Side-chain substitutions in a minibinder against a NarL/FixJ family regulator

The target was a DNA-binding NarL/FixJ family response regulator from Reichenbachiellaceae.

Target sequence: MKKINVLISDFQFLTRAGLIHLISERDEFELVGVVDGAEELMTNVLTNHPDVLLMDYQSKDPVLQSLLGQVVKANATNVLIITNEDKREHIKPLIDMGIKGIVTKKCSQNEILNAIESVSKNSRFYCNRILDLLIDDSQDKAEDCEPTDLSPREYEVLQLITKGHKTAQIADELNVSVHTINSHRKNILKKLNLKSPTELIVYALETGLVKA

Starting binder sequence: SRRRRLIRALERSRYPELVELAFRIFFDPDQPDGDGPAFAREQGYDFDEEFDYFLEALYRYVKRLEQ

Predicted starting complex, target first:
């Protein structure tokens, strides 16, 4: 019988213990590892080859943001986020990043088990609480504060900036003038509702665009 | 001074590559007259206040990583 290999990454002991218990009681799953710190996660993903990584996430934790960015870029496993986030503005960036599985810690045992199975098959699973956040339009969005509003060229510029490329290098690489790149930098700040270059750096750190 | 203390703390951090990258993003030397000061003046904000804010934000972030 082929089992779904599961890796757990959660910093809180009781949450880890609950997930270990839940997964261990099911024959269709195999627990291939448990990590409680950032230092071991990427090593375990690359050596244990999990089908699904259950990962704790908090939008205000830059360590978790950076770690998630690394996991997504490695593209070596399917990520299921388990989170206490309850705001659309914190969930939507995960979806835009390509995360296909998001549940809250209030989800039922069956929802978590179903999420693991769906994500292992590269299918989307957002629990009902997460879906409700995405559908609720009670707040006027104005549509001007989301990273997905950047043009493809602006997104290219942002990625090169966060890799530490100099403005002249970016201009040369994209075959445009330095003036054009500075215009893109100004537009990126405006579209992300950032008031200064420092806020862009803080944004990049908090969202994992700049890696440790 | 506080600025000097923050710079010294960042130099001793456990994440020297991250600190260097963040400074490189803040100070782009390929811009005319340097990126940080010239860009700050062009956009109408005080560079010294911006740099102090950058140091505080980076220090706070690095300290969270070290915990």
């Amino acid at each position: 019988m082929k089992k779904i290999n599961v890796l757990i990454s959660d910093f809180q002991f009781l949450t880890r213990a609950g997930l270990i218990h839940l997964i261990s009681e099911r024959d269709e799953f195999e627990l291939v590892g448990v990590v409680d710190g950032a230092e071991e996660l990427m090593t375990n993903v690359l050596t244990n080859h999990p089908d699904v990584l259950l990962m704790d996430y908090q939008s205000k934790d830059p360590v978790l943001q950076s770690l998630l960015g690394q996991v997504v870029k490695a593209n070596a496993t399917n990520v299921l986020i388990i989170t206490n986030e309850d705001k659309r503005e914190h969930i939507k960036p995960l979806i835009d990043m390509g995360i296909k599985g998001i549940v809250t810690k209030k989800c039922s045992q069956n929802e978590i088990l179903n999420a693991i199975e769906s994500v292992s098959k590269n299918s989307r699973f957002y629990c009902n609480r997460i879906l409700d956040l995405l559908i609720d339009d009670s707040q006027d969005k104005a549509e001007d504060c989301e990273p997905t509003d950047l043009s493809p060229r602006e997104y290219e510029v942002l990625q090169l900036i966060t890799k530490g490329h100099k403005t002249a290098q970016i201009a040369d690489e994209l075959n445009v003038s330095v003036h054009t790149i500075n215009s893109h930098r100004k537009n990126i700040l405006k579209k992300l509702n950032l008031k200064s270059p420092t806020e862009l750096i803080v944004y990049a750190l908090e969202t994992g665009l700049v890696k440790a | 001074s506080r600025r000097r203390r923050l710079i010294r703390a960042l130099e001793r951090s456990r994440y020297p590559e991250l600190v260097e990258l963040a400074f490189r993003i803040f100070f782009d030397p390929d811009q005319p007259d340097g990126d940080g000061p010239a860009f700050a003046r062009e956009q109408g904000y005080d560079f010294d206040e911006e740099f102090d804010y950058f140091l505080e934000a980076l220090y706070r972030y690095v300290k969270r990583l070290e915990q």

All structures were predicted, and each verdict on binding was computed from the modelled interface rather than measured.

The first mutant was Q31K/F39Y. In the binder, loop residue Gln31 grazed the target's Thr167 and Asn182, while Phe39 in helix 3 rested on target Leu189. Predicted binding was weaker than for the starting design, and the mutant could not be placed reliably. Either the added charge or the added hydroxyl could have been responsible.

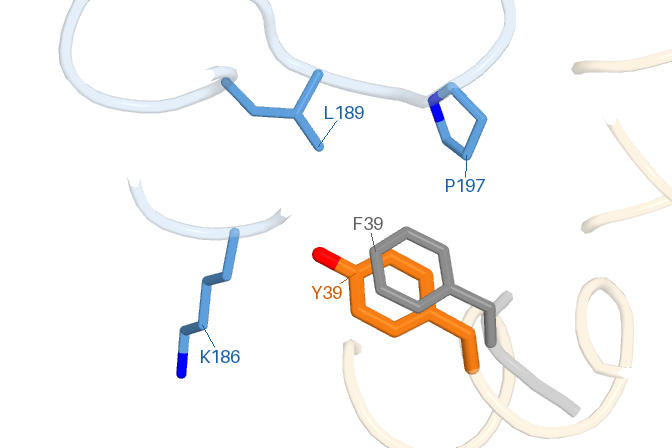
F39Y overlaid on the earlier pose, with the old side chain gray, the new one orange and target Lys186, Leu189 and Pro197 blue. Each close-up shows one of several predicted models, with close polar atoms joined by dashes; the text goes by what most predictions agree on, which may be fewer bonds.

E17P replaced a glutamate in binder helix 2 that had no consistent target contact. It scored below the starting design and gave no dependable pose. Proline restricts the backbone and may have disturbed the helix, but the contacts offered no explanation.

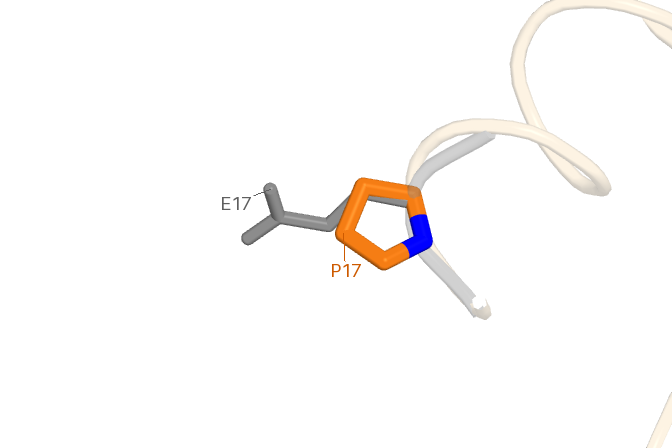
E17P overlaid on the earlier pose, with no target residue near enough to draw.

F26Y/Q31M changed Phe26 in helix 2, which lay against target Ile201, along with Gln31 in the loop. The calculation disfavored the pair and left the binder's position uncertain. A hydroxyl may suit the nonpolar surroundings of Ile201 poorly, although its effect could not be separated from that of the methionine.

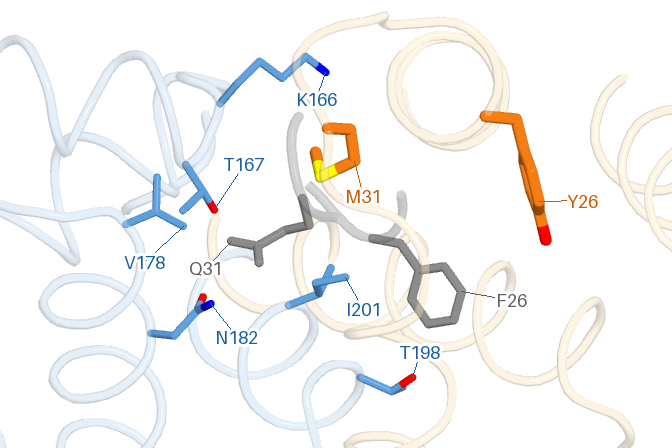
F26Y/Q31M overlaid on the earlier pose near target Thr167, Asn182 and Ile201.

Q31I altered only the glutamine that brushed target Thr167 and Asn182. It was predicted to be damaging, and no clear binding mode emerged. A branched hydrocarbon was probably a poor partner for these polar groups.

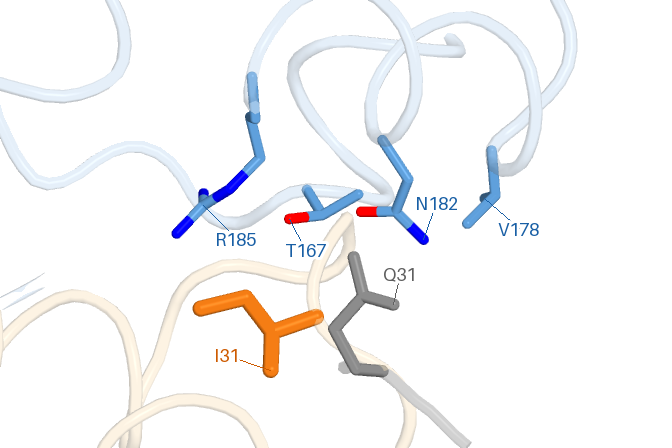
Q31I overlaid on the earlier pose near target Thr167, Val178, Asn182 and Arg185.

L21F/F26E exchanged two helix 2 residues, Leu21 and Phe26, which touched target Val210 and Ile201 respectively. The mutant was expected to be a weaker binder, and its placement was unreliable. Burying a carboxylate against isoleucine was a plausible cost, though the larger ring at position 21 may also have interfered.

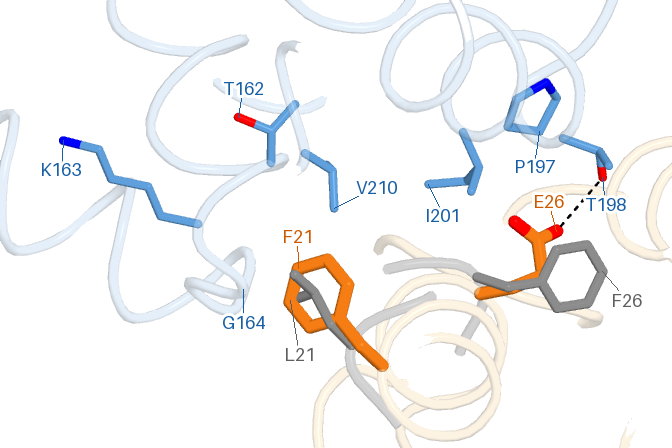
L21F/F26E with target Thr162, Pro197, Ile201 and Val210.

L18I swapped the helix 2 leucine beside target Ala212 for its isomer. Predicted binding was weaker, with no well-defined pose. Isoleucine branches nearer the backbone, which may have suited either the helix or the local packing less well.

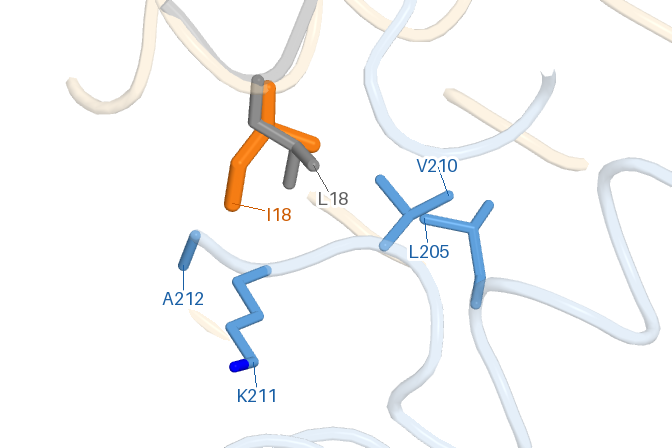
L18I overlaid on the earlier pose near target Leu205, Val210 and Ala212.

Q31F/D35L put hydrophobic groups in place of Gln31, by target Thr167 and Asn182, and Asp35, a helix 3 residue without a steady partner. It scored below the starting design and could not be positioned with confidence. This was consistent with position 31 disfavoring nonpolar side chains, although Leu35 may have contributed.

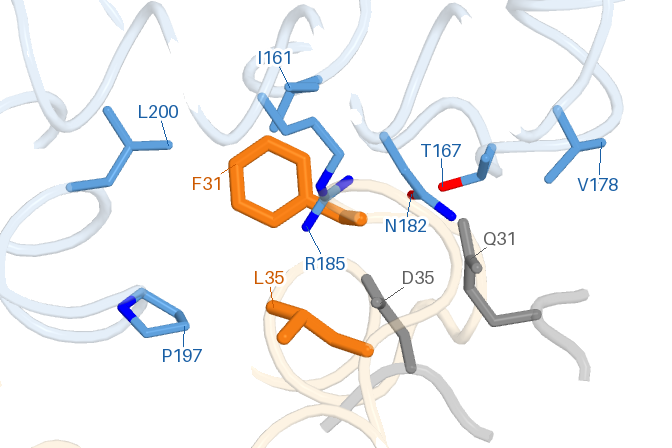
Q31F/D35L overlaid on the earlier pose near target Thr167, Asn182 and Arg185.

D28N, also made from the starting design, neutralized a helix 2 aspartate that lay against target Lys166 and hydrogen-bonded to the backbone of Thr167. Predicted binding was stronger, making this the best design so far. The binder shifted, and Asn28 kept only the Lys166 contact. An amide can donate hydrogen bonds and costs less to bury than a carboxylate, which may have helped, but the contacts alone did not explain the gain.

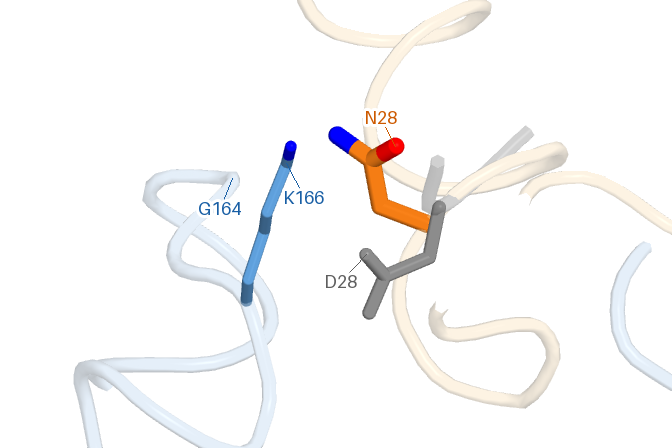
D28N near target Gly164 and Lys166, with the old binder overlaid on the new pose.

P29M was added next, replacing a helix 2 proline that now only skimmed target Thr167. It was predicted to be advantageous and was kept. The pose moved again, with Met29 reaching target Leu189, Pro197 and Leu200. Binder Asn28 gained a hydrogen bond to the backbone of target Gly164, and binder Tyr45 and Glu50 met target Ser196, while binder Asp30 lost a salt bridge to target Arg185. Covering the hydrophobic patch probably outweighed that loss.

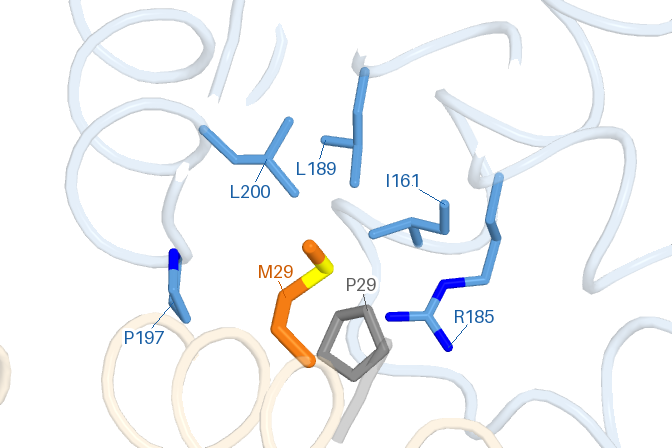
P29M near target Leu189, Pro197 and Leu200, with the old binder overlaid on the new pose.

M29F/P37K changed the methionine on that patch and a helix 3 proline with no regular target contact. The calculation favored the mutant, and both substitutions were carried forward. In a shifted pose, Phe29 touched target Ile161, Arg185, Pro197 and Leu200, whereas Lys37 found no lasting partner. Binder Asn28 added a hydrogen bond to the backbone of target His165, and binder Leu18 reached target Leu205. The ring may have filled the patch better, but removing a helical proline could also have mattered.

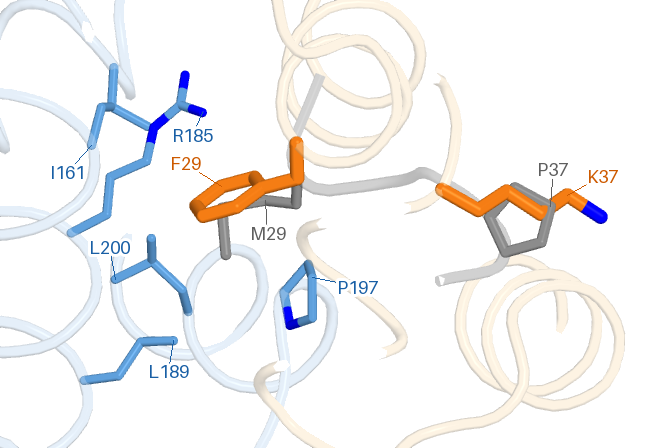
M29F/P37K with target Ile161, Arg185, Leu189, Pro197 and Leu200.

A22V/Q31D enlarged Ala22 in helix 2, which scarcely reached target Ile201, and replaced Gln31, by now without a steady contact. It scored above its parent and became the best design so far. Val22 settled against Ile201, and Asp31 hydrogen-bonded to both the side chain and backbone of target Thr167. The backbones of binder Asp33 and Asp35 also bonded to target Asn182, although binder Leu21 and Phe29 lost contact with target Val210 and Ile161 respectively. Closer packing and a better anchored loop were both plausible causes, and neither substitution was tested alone.

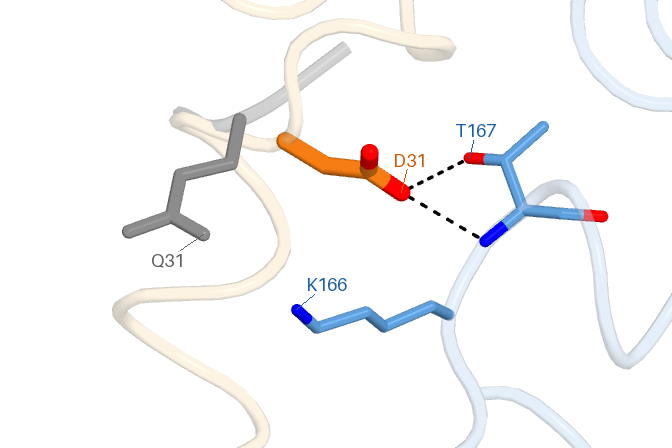
Q31D near target Lys166 and Thr167, with the old binder overlaid on the new pose.

F47L/E50R altered helix 4. Phe47 lightly touched target Pro197, while Glu50 lay against that proline, formed a salt bridge with target Arg124 and hydrogen-bonded to target Ser196 and Thr198. Predicted binding was far weaker, and no reliable pose remained. Charge reversal probably broke this polar network and set two arginines close together, although a cost from Leu47 could not be excluded.

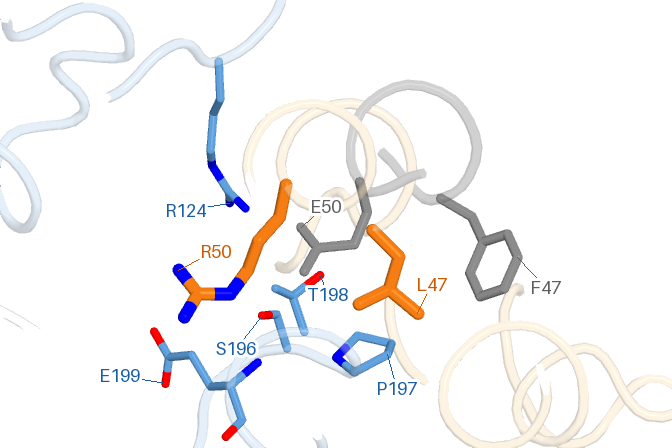
F47L/E50R overlaid on the earlier pose near target Arg124, Ser196, Pro197 and Thr198.

I25L moved the branch point of a helix 2 side chain lying on target Thr162 and Ile201. It was predicted to be highly damaging. Leu25 touched the same residues, but binder Asp31 lost its hydrogen bonds to target Thr167, as did binder Asp33 its bond to target Asn182. The shape of isoleucine may have seated the helix so that the following loop could reach its partners.

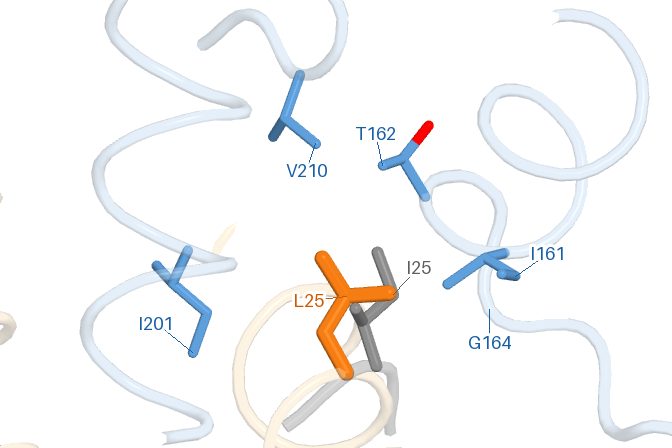
I25L with target Ile161, Thr162 and Ile201.

R64K replaced a helix 4 arginine that formed a salt bridge with target Glu206. It was predicted to be tolerated, scoring about level with the best design so far, and was not adopted. Lys64 made no persistent contact, suggesting that the salt bridge contributed little.

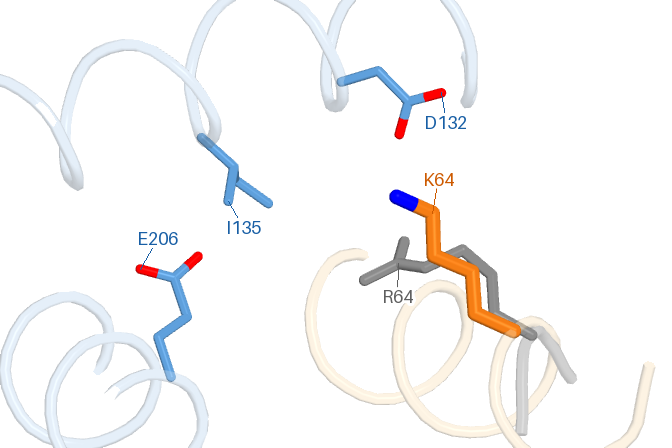
R64K with target Asp132, Ile135 and Glu206.

F54Q put an amide in place of a helix 4 ring that rested on target Ile201. The mutant was expected to be a much weaker binder and had no trustworthy pose. Glutamine presumably could not supply the same broad nonpolar surface.

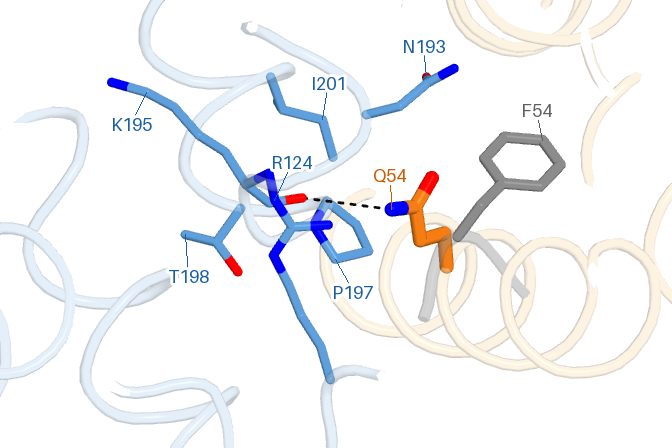
F54Q with target Pro197, Thr198 and Ile201.

N28D/F29L changed adjacent helix 2 residues. Asn28 touched target Lys166 and bonded to the backbones of Gly164 and His165, while Phe29 covered target Leu189, Pro197 and Leu200. The calculation strongly disfavored the pair. Asp28 still touched Lys166 but lacked both hydrogen bonds, and binder Asp31 lost its bonds to target Thr167. Leu29 met target Ile161, Arg185, Pro197 and Leu200. New hydrogen bonds from binder Arg24 and Asp33 evidently did not compensate. Aspartate's inability to donate to backbone carbonyls was a likely factor, possibly alongside the smaller side chain at position 29.

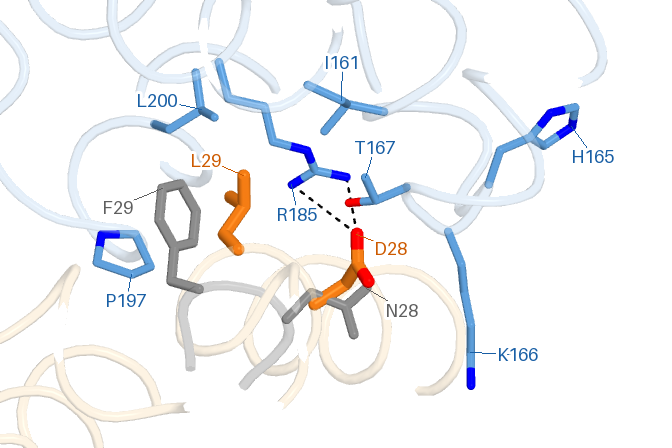
N28D/F29L with target His165, Lys166, Thr167, Pro197 and Leu200.

F54R introduced a positive charge where the helix 4 phenylalanine met target Ile201. It scored far below the best design so far, and its binding mode was unresolved. Together with F54Q, this suggested a need for a hydrophobic residue here, whether to cover the target or to support the binder's own fold.

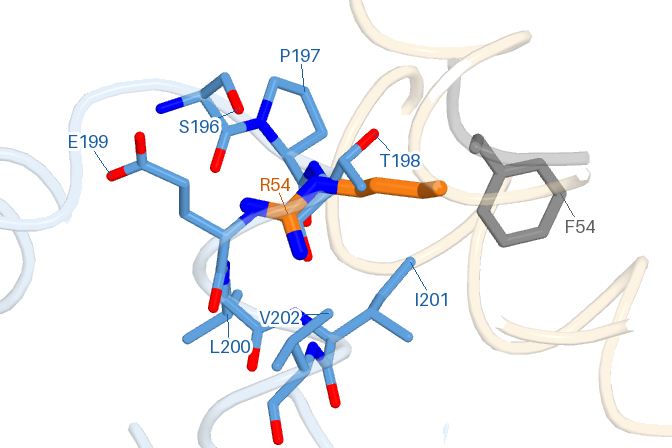
F54R overlaid on the earlier pose near target Thr198, Ile201 and Val202.

F29M returned methionine to the helix 2 site facing target Leu189, Pro197 and Leu200. Predicted binding was weaker. Met29 kept those contacts and added target Arg185, but the bonds from binder Asp31 to the backbone of target Thr167 and from the backbone of binder Asp35 to target Asn182 disappeared. This single substitution isolated a preference for phenylalanine, whose rigid ring may have held the neighboring loop in better register.

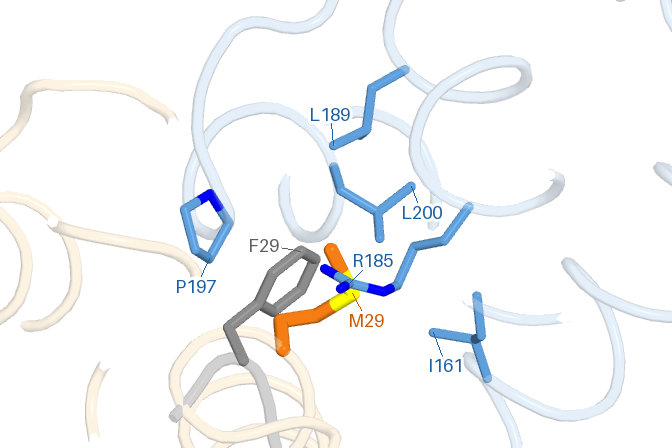
F29M with target Arg185, Leu189, Pro197 and Leu200.

The best design overall was A22V/D28N/P29F/Q31D/P37K. Its interface was confidently modelled, and its predicted binding was far stronger than that of the starting design.

Final sequence: SRRRRLIRALERSRYPELVELVFRIFFNFDDPDGDGKAFAREQGYDFDEEFDYFLEALYRYVKRLEQ

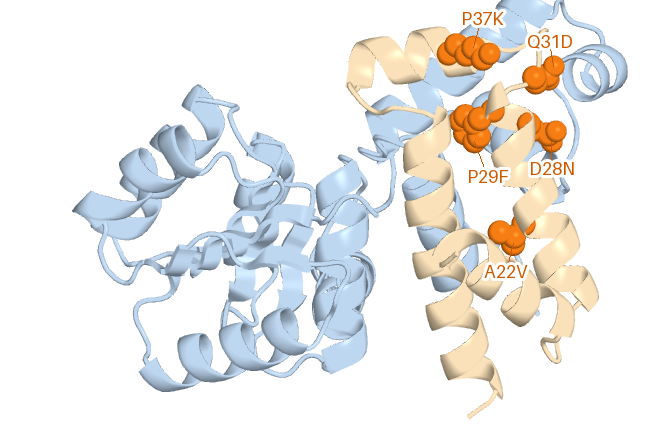
The final complex, with the target pale blue, the binder pale orange and the side chains that differ from the start as orange spheres.

Taken together, the predictions favored a hydrophobic center bordered by well-placed hydrogen bonds. Binder Val22, Ile25, Phe26 and Phe54 gathered around target Ile201, and binder Phe29, preferred to methionine, covered target Leu189, Pro197 and Leu200. At the border, the favored design had an amide at position 28 for the backbone of target Gly164 and His165, a short acid at 31 for target Thr167, backbone groups at 33 and 35 for target Asn182, and glutamate at 50 for target Arg124, Ser196 and Thr198. The salt bridge from binder position 64 appeared dispensable.

The predictions argued against glutamine or arginine at binder position 54, isoleucine at 31 and proline at 17, and, less directly from double mutants, against glutamate or tyrosine at 26 and a positive charge at 50. Shape mattered along with chemistry, since even exchanging leucine and isoleucine was disfavored at position 18 and strongly so at 25.